User: The target is an RNA polymerase sigma factor of the sigma-70 family, from Spirosomataceae, possibly just one domain of it. Target sequence: MFEVIKDIEIWESFRNGDEDAYSILYREHVGAMYRYGMSLSSLSEYFVFDCIHDVFTEIWAKRATITTPTNIRSYLLKALKNRMQNQILRRESKFLPIKDGEFDELWEDSVSDEMAFFNNYGFSKEELVNKLIAQLPPRQQEALRLRFVEELEYSEVANVMSINRQSAQNLVVRAVEKLRKTFPSLNL
The starting design is a 64-residue minibinder. Binder sequence: SDRGFLKLLLEILKMAENEEEFEKIYEYVLSFMEEMRRSGGEEDREDVEEFMEELNRIVAERRR

A model of the two together, with the target as the first chain:
């Protein structure tokens, strides 16, 4: 199916109870939500998918009352972040975290070894992005991912991160400047 | 995504402080675009065409 050009039309159909529109909304956004959710936590992909499911279950239940967002992608990413943060806090205070170390270990190993991998001319995009971002402070990493991996505008980055637009822009500018300083050391 | 990474590379290129940095980043951008064109689908080729215009603008502004 071709990309839907009119996200707002699909959103309005979903609000009116159209289950096909709800399914389209899920398919169009689950990839970005998964990618962003995995970048926020070292917990398992099962935890991230559970949180994505919770987000969609909640917006379906509240569909008649949700104000149509200006940007659906950023709305869903923010909802996912909030849900994950709430679930992590509940796990820390009441339940042990679900331990699935193979994903955490894979990410750590990938970041630590990227110089050799990068020299072999790879377009494993997540590995390249993680290599470039790994040296940044956490909030700069998040802002950069939202800006360039998720392709959000600064106002949308700000919305997802609950900061003002100027702060989102400053985080990205500082991140890009740090990446520039390390770029000559890459064996390209 | 390849599109997002290319946008990041172009932002890094705009921030180059001297000709040596600019040339290194520029050559990497061209290499990345060529790989996108060769091994990618129609979407990647369209992205390369779109961002080639931006790349040319960056080069033109630098030479002024």
């Amino acid at each position: 199916m071709f990309e839907v050009i009119k996200d707002i039309e699909i959103w309005e159909s979903f609000r009116n109870g159209d289950e096909d529109a709800y399914s389209i909304l899920y398919r169009e956004h689950v990839g970005a939500m998964y990618r962003y959710g995995m970048s926020l936590s070292s917990l398992s992909e099962y935890f991230v998918f559970d949180c994505i499911h919770d987000v969609f279950t909640e917006i379906w239940a509240k569909r008649a009352t949700i104000t149509t967002p200006t940007n659906i992608r950023s709305y869903l990413l923010k909802a996912l972040k909030n849900r994950m943060q709430n679930q992590i806090l509940r796990r820390e205070s009441k339940f042990l975290p679900i331990k699935d170390g193979e994903f955490d270990e894979l990410w750590e190993d990938s970041v630590s070894d990227e110089m050799a991998f990068f020299n072999n001319y790879g377009f494993s995009k997540e590995e390249l992005v993680n290599k470039l971002i790994a040296q940044l402070p956490p909030r700069q990493q998040e802002a950069l991912r939202l800006r360039f991996v998720e392709e959000l505008e600064y106002s949308e980055v700000a919305n997802v991160m609950s900061i003002n637009r100027q702060s989102a822009q400053n985080l990205v500018v500082r991140a890009v400047e740090k990446l520039r300083k390390t770029f000559p050391s890459l064996n390209l | 995504s390849d599109r997002g990474f290319l946008k990041l590379l172009l932002e890094i290129l705009k921030m180059a402080e001297n000709e040596e940095e600019f040339e290194k980043i520029y050559e990497y951008v061209l290499s990345f675009m060529e790989e996108m064109r060769r091994s990618g689908g129609e979407e990647d080729r369209e992205d390369v065409e779109e961002f080639m215009e931006e790349l040319n603008r960056i080069v033109a502004e630098r030479r002024r």
How does it sit on the target?

Model: Sigma factors guide RNA polymerase to promoters. In the model, the binder lays its first two helices against the target. On helix 1, binder Leu8 packs against target Leu144, Phe148 and Leu179, while Phe5 covers Leu128, Val129 and Leu132. Binder Ile25 and Tyr28, on helix 2, rest on target Phe183. Charge pairs surround this greasy middle: binder Asp2 with target Lys125, Arg3 with Glu151, and Glu17 and Glu21 with Arg180. Everything here, structures and binding outcomes alike, is estimated by computation from predicted interfaces; none of it has been measured.

User: Start with Leu8 on helix 1. Hypothetically, would Leu8Ile make this binder worse at binding the target or better?

Model: Leu8 touches target Leu144, Phe148 and Leu179. The prediction is better, so Leu8Ile is carried forward into the working design. Ile8 keeps Leu144 and Phe148 but loses Leu179. The whole pose shifts, and binder Phe5 trades Leu128 and Leu132 for Asn130 and Ile133. Ile8 itself gains no contact, so any benefit may come from the shift; the contacts don't settle it.

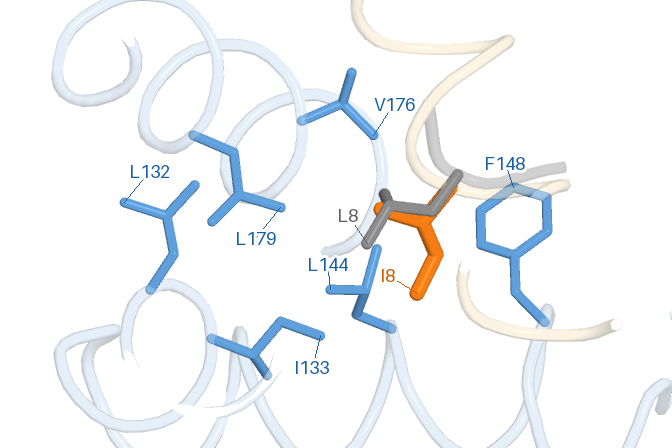
Leu8Ile, with the old side chain in gray, the new one in orange and target residues including Leu144, Phe148 and Leu179 in blue. In every panel, a dashed line is a polar contact in that particular model; the discussion ignores those that don't recur across predictions.

User: Next, Arg3Phe, near the start of helix 1. Does it weaken or strengthen binding to the target?

Model: Arg3 forms a salt bridge with target Glu151. The swap is predicted to weaken binding, so the working design keeps Arg3. Phe3 finds no lasting contact on the target. The likely reason is charge: an uncharged ring cannot replace arginine's pairing with an acidic residue.

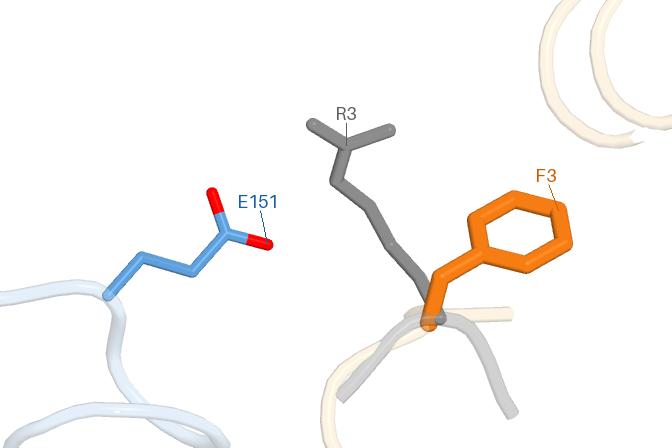
Arg3Phe beside target Glu151.

User: What about a double swap, Arg3Gln with Phe5Tyr? Does it undermine what the working design already does well against the target?

Model: Arg3 holds its salt bridge to target Glu151, and Phe5 packs on Glu126, Val129, Asn130 and Ile133. The prediction is no, it keeps pace: about the same, so the pair is not adopted. Gln3 is only marginally in reach of Glu151. Tyr5 keeps all of Phe5's packing and adds a hydrogen bond to Asn130. That new bond may offset the lost salt bridge, but the two swaps aren't separated.

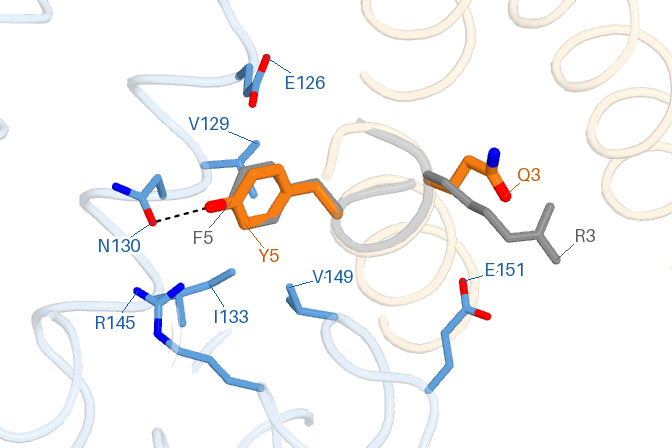
Arg3Gln and Phe5Tyr near target Glu126, Val129, Asn130, Ile133 and Glu151.

User: Now Gly4Glu, between those two positions. Hypothetically, would it make this binder worse at binding the target or better?

Model: Gly4 has no side chain and only grazes target Phe148 and Val149. The prediction is far worse, and glycine stays. With Glu4, the model no longer settles on a trustworthy placement for the binder, so there are no new contacts to read. A plausible reason is that a bulky, charged side chain suits neither the tight space nor the nonpolar neighbors.

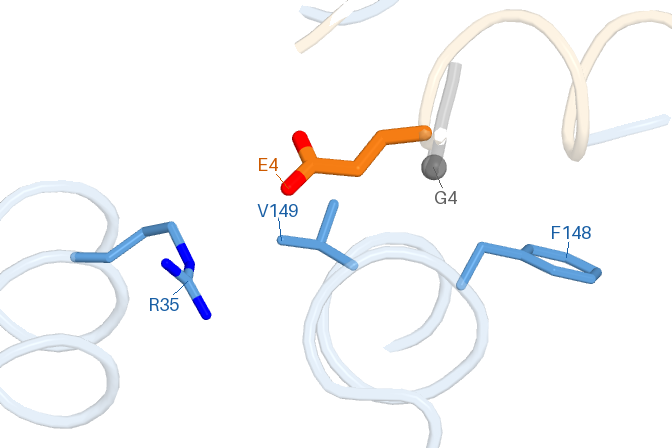
Gly4Glu near target Arg35, Phe148 and Val149.

User: Over to helix 2. Does Ile25Ala weaken or strengthen binding to the target?

Model: Ile25 packs on target Phe183. The candidate is predicted to bind more weakly, so Ile25 stays. Ala25 hardly reaches Phe183. Elsewhere, binder Tyr28 and Ser31 lose hydrogen bonds at Lys125, and Glu21 loses its packing on Arg180. The simplest inference is size: alanine offers too little nonpolar surface to cover that phenylalanine.

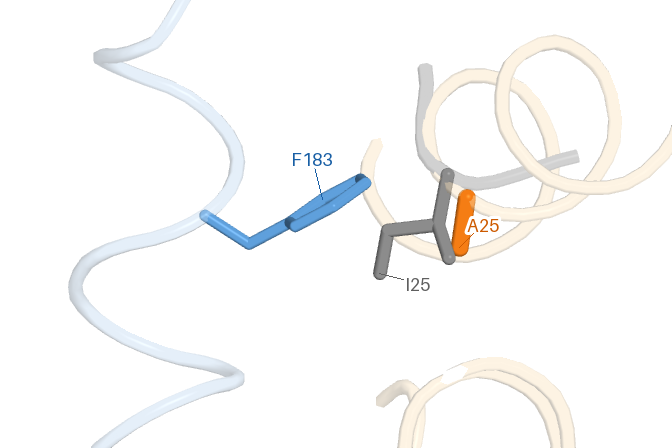
Ile25Ala facing target Phe183.

User: Suppose Arg3Leu and Glu21Asp go in together. Does this pair undermine what the working design already does well against the target?

Model: Both old residues carry charge pairs: Arg3 with target Glu151, and Glu21 with Arg180, which it also packs against. The predicted answer is yes, severely: the candidate ranks far worse and is dropped. Leu3 makes no steady contact, and Asp21 only brushes Pro184. Losing both salt bridges probably matters, though how the harm divides between the swaps is unknown.

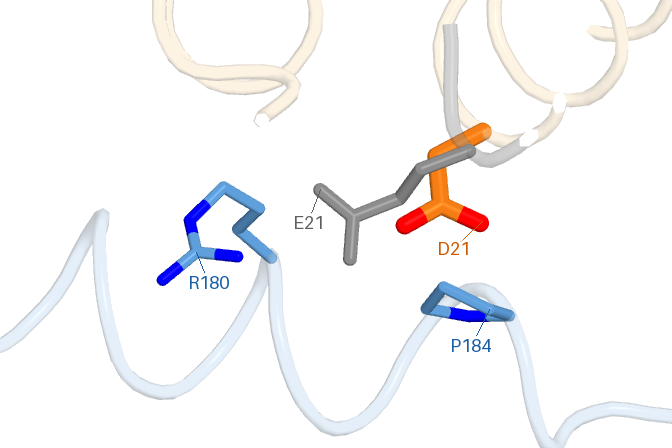
Glu21Asp near target Arg180 and Pro184.

User: Then take position 21 by itself, with Glu21Met. Hypothetically, would this make the binder worse at binding the target or better?

Model: Glu21 both packs on target Arg180 and forms a salt bridge with it. The prediction is far worse, so Glu21 remains. Met21 still packs on Arg180, but it has no charge to pair with it. Since the packing survives, the missing salt bridge is the likelier problem. Some contacts also disappear elsewhere, including the hydrogen bond from binder Ser31 to Lys125.

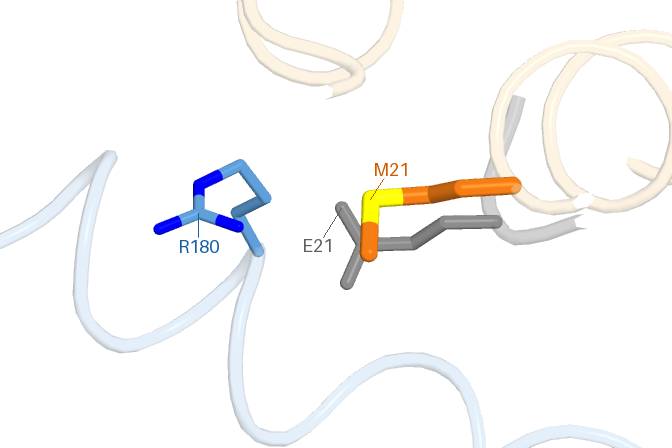
Glu21Met against target Arg180.

User: Ser31 is also on helix 2. Does Ser31Trp weaken or strengthen binding to the target?

Model: Ser31 packs on target Lys125 and hydrogen-bonds to it. The prediction is neither; binding holds steady, and the working design keeps serine. Trp31 packs on Lys125 and Leu188 without the hydrogen bond. Around it, binder Asp2 gains a salt bridge with Lys125, while Tyr28 loses its own contacts with that lysine. Broader packing may simply balance the lost polar contacts.

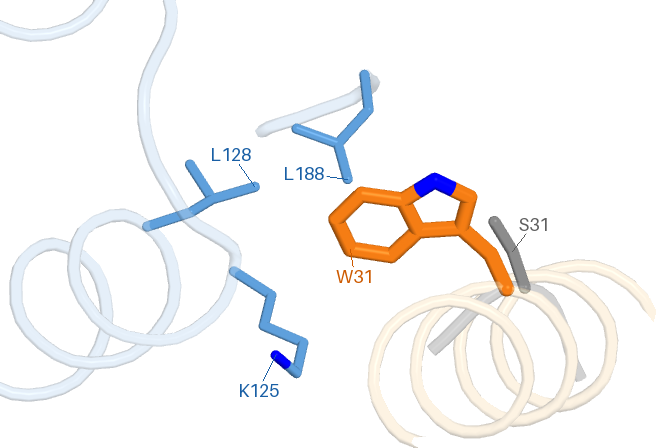
Ser31Trp near target Lys125, Leu128 and Leu188.

User: Back on helix 1, try Asp2Ala with Phe5Asn. Does the pair undermine what the working design already does well against the target?

Model: Asp2 sits close to target Glu126, so two negative charges face each other. Phe5 packs on Glu126, Val129, Asn130 and Ile133. The prediction is no, the pair builds on it: the candidate ranks better and becomes the working design. Ala2 now hydrogen-bonds to Glu126 through its backbone. Asn5 keeps only Val129 as a packing partner but hydrogen-bonds to Asn130. On helix 2, Phe32 gains packing on Val129, and Glu35 gains contacts at Lys125 and Glu126. Relief of the charge clash is one plausible reason, but the pair can't show which swap helps.

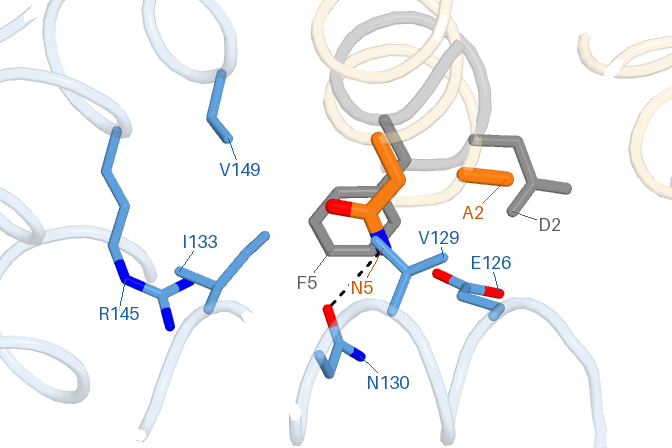
Asp2Ala and Phe5Asn near target Glu126, Val129, Asn130 and Ile133.

User: From that new working design, combine Glu11Arg with Tyr28Glu. Hypothetically, would this make the binder worse at binding the target or better?

Model: Glu11 packs on target Phe148 and Val176, and Tyr28 packs on Lys125, Val129, Phe183 and Leu186. The prediction is far worse, so neither swap is kept. Arg11 holds on to Phe148 but comes near Arg147, a like charge. Glu28 keeps Phe183, adds Asn187 and hydrogen-bonds to the backbone of Asn187 and Leu188, yet loses Lys125, Val129 and Leu186. Putting a charge where an aromatic ring covered nonpolar residues is a likely cost, though Arg11 may share the blame.

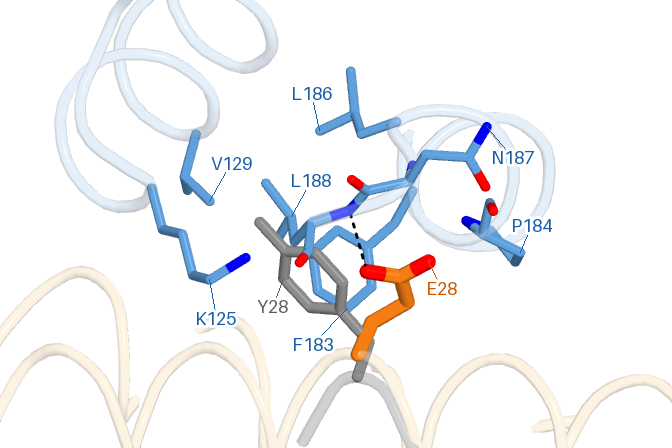
Tyr28Glu near target Lys125, Val129, Phe183, Leu186 and Asn187.

User: What about Ala16Ser, in the loop after helix 1, together with Glu21Asp? Does that weaken or strengthen binding to the target?

Model: Ala16 lies at the fringe of target Arg180, while Glu21 packs on that arginine and pairs with its charge. The pair is predicted to weaken binding and goes no further. Ser16 stays at the fringe. Asp21 packs on Pro184 instead and loses the salt bridge. Aspartate has the same charge as glutamate but is shorter, which may explain the lost pairing; the serine's share remains open.

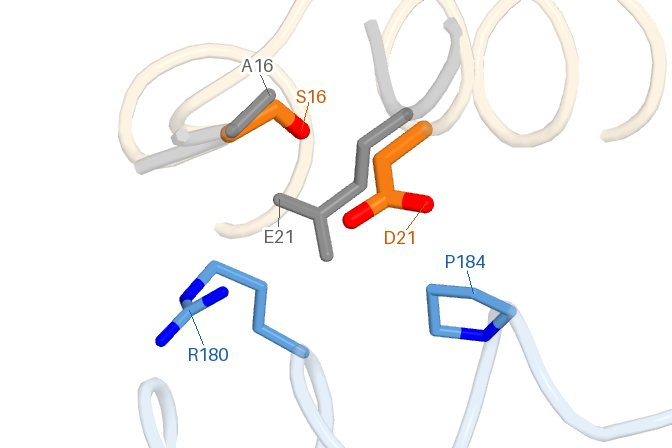
Ala16Ser and Glu21Asp near target Arg180 and Pro184.

User: Now two swaps that keep their charges: Lys7Arg and Glu35Asp. Do they undermine what the working design already does well against the target?

Model: Lys7 packs on target Phe148 and forms a salt bridge with Glu151. Glu35 packs on Ser124 and Lys125, and its side chain hydrogen-bonds to the backbone of Lys125 and Glu126. The predicted answer is no, they keep pace; with no gain, they aren't carried forward. Arg7 retains both of lysine's contacts, though it sits near the like-charged Arg147. Asp35 gives up the backbone hydrogen bonds but forms a salt bridge with Lys125. Keeping the charges probably preserves most of the interaction.

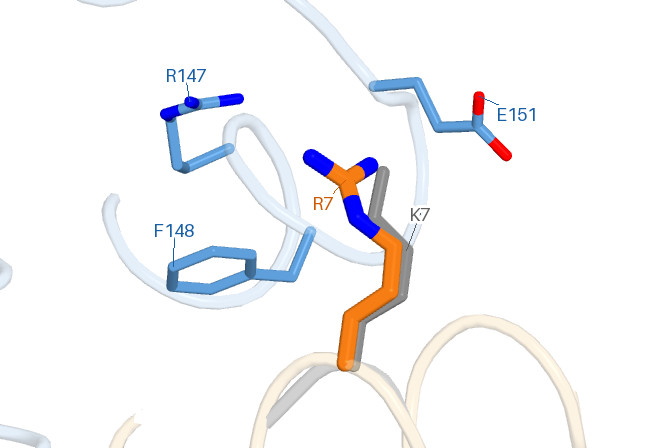
Lys7Arg near target Arg147, Phe148 and Glu151.

User: Take Asn5Phe, which restores the earlier residue, alongside Tyr28Phe. Hypothetically, would the pair make this binder worse at binding the target or better?

Model: Asn5 packs on target Val129 and hydrogen-bonds to Asn130. Tyr28 packs on Lys125, Val129, Phe183 and Leu186. The prediction is better, and both swaps enter the working design. Phe5 now packs on Glu126, Val129, Asn130, Ile133 and Val149. Phe28 keeps all of tyrosine's packing and adds Leu188. Greater nonpolar coverage is a reasonable explanation, but the gain belongs to the pair, not to either ring alone.

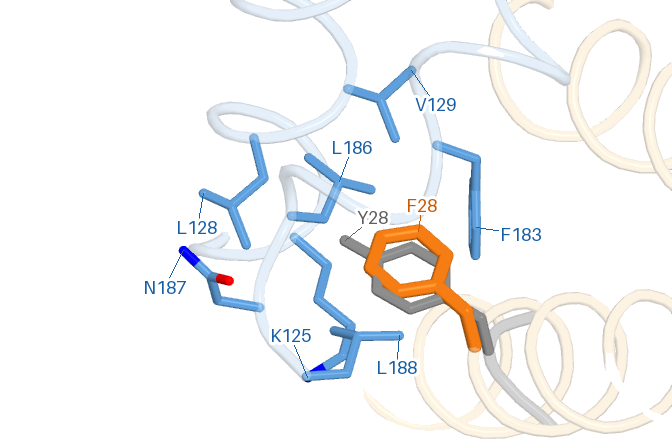
Tyr28Phe near target Lys125, Val129, Phe183, Leu186 and Leu188.

User: What happens farther out, with Val48Ala on helix 3 and Arg64Gln at the tail? Does this weaken or strengthen binding to the target?

Model: Neither old residue has a steady contact with the target. The prediction is neither; binding stays about the same, and the working design is unchanged. Ala48 and Gln64 make no steady contact either. Distance from the interface is the likely reason that the swaps have so little effect.

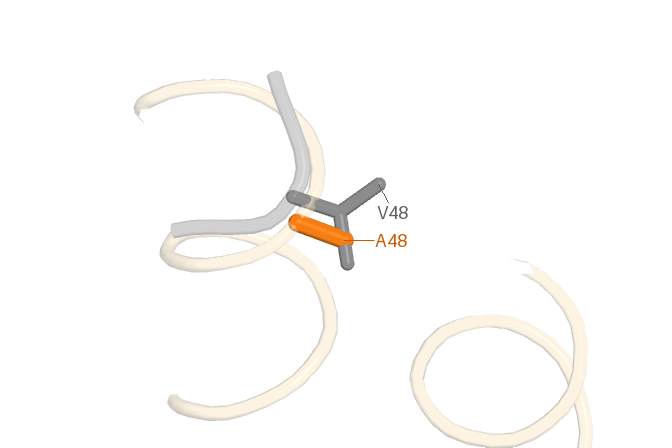
Val48Ala on helix 3, with no target residue close enough to be drawn.

User: Return to the interface with Glu11Gly and Glu35Arg. Does this pair undermine what the working design already does well against the target?

Model: Glu11 packs on target Phe148 and Val176. Glu35 packs on Phe123 and hydrogen-bonds to the backbone of Ser124 and Lys125. The predicted answer is yes, it undermines it: the candidate ranks worse and is set aside. Gly11 hardly meets Phe148. Arg35 forms a salt bridge with Glu126 but loses the backbone hydrogen bonds. Binder Arg3 also loses its salt bridge with Glu151, and Ala2 its backbone bond to Glu126. Lost packing at position 11 may contribute, but the swaps can't be judged apart.

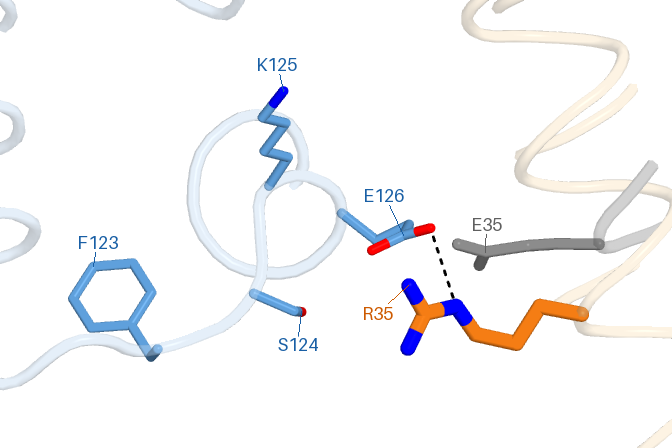
Glu35Arg near target Phe123, Ser124, Lys125 and Glu126.

User: Glycine 4 again, this time with a nonpolar ring: Gly4Phe. Hypothetically, would that make this binder worse at binding the target or better?

Model: Gly4 still only skims target Phe148 and Val149. The prediction is far worse, so glycine stays. Phe4 actually gains packing on Ile133, Arg145, Phe148 and Val149. Meanwhile, Ala2 loses its backbone hydrogen bond to Glu126, and Phe5 loses Val149. The added contacts don't explain the drop by themselves; perhaps a large side chain here disturbs its neighbors, whatever its polarity.

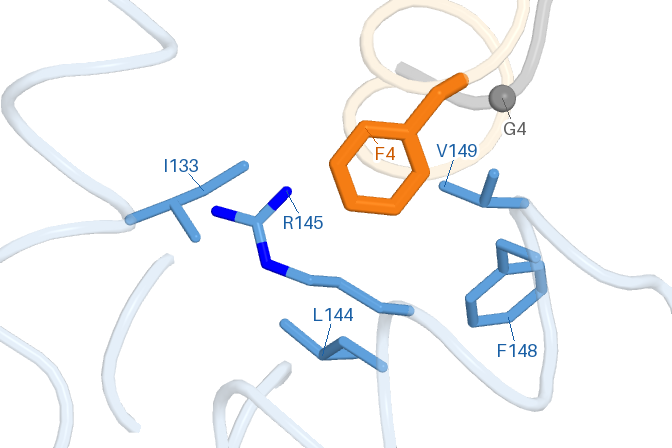
Gly4Phe near target Ile133, Arg145, Phe148 and Val149.

User: And Glu17Arg with Lys24Arg? Does the pair weaken or strengthen binding to the target?

Model: Glu17 packs on target Arg180 and forms a salt bridge with it; Lys24 just grazes Phe183. The prediction is neither; it's steady, and the pair isn't adopted. Arg17 sits near the like-charged Arg180 but forms a new salt bridge with Glu177. Arg24 now packs on Phe183. These new contacts may compensate for the lost one.

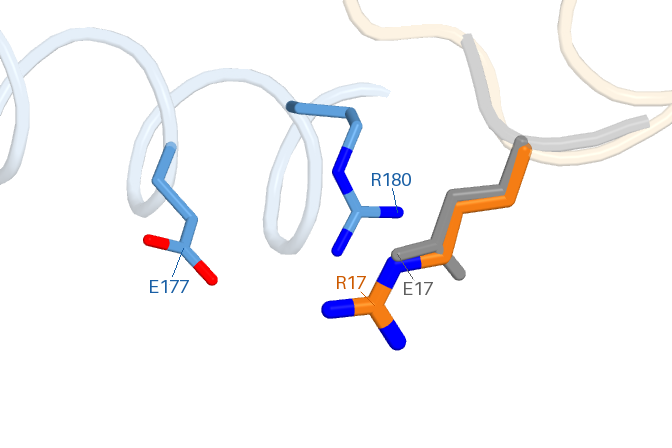
Glu17Arg near target Glu177 and Arg180.

User: Which design stands as the best overall, and what does this target want from a binder?

Model: The best is the working design that took in Asn5Phe and Tyr28Phe. It is predicted to bind far better than the start, from which it differs by Asp2Ala, Leu8Ile and Tyr28Phe. Final binder sequence: SARGFLKILLEILKMAENEEEFEKIYEFVLSFMEEMRRSGGEEDREDVEEFMEELNRIVAERRR

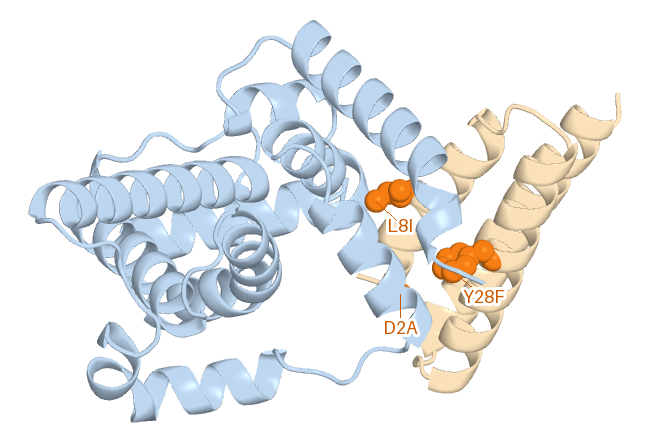
The whole final complex, with the target in pale blue, the binder in pale orange and the side chains that differ from the start as orange spheres.

The predictions favor a nonpolar core edged with well-matched charges. At position 8, isoleucine is preferred to leucine. Position 25 needs more nonpolar bulk than alanine to cover target Phe183. An aromatic residue suits position 28, where phenylalanine arrives in an improving pair and glutamate in a far worse one. Position 5 is more permissive: phenylalanine, tyrosine and asparagine all appear in candidates that hold steady or improve.

Among the charges, Glu21 is the clearest to keep, since methionine packs on target Arg180 yet ranks far worse, and both pairs containing aspartate also lose ground. Arg3 is favored opposite Glu151, although glutamine gets by when paired with Tyr5. Lysine or arginine seems to serve at position 7. Position 17 looks flexible, at least alongside Arg24. Alanine at position 2 avoids placing a negative charge near Glu126, but its own benefit isn't isolated.

Avoid large side chains at position 4, whether charged or nonpolar. Be wary of replacing Glu11 or Glu35 with residues of a different character, though those results come only from pairs. Position 31 accepts serine or tryptophan, and swaps far from the interface, as at 48 and 64, promise little.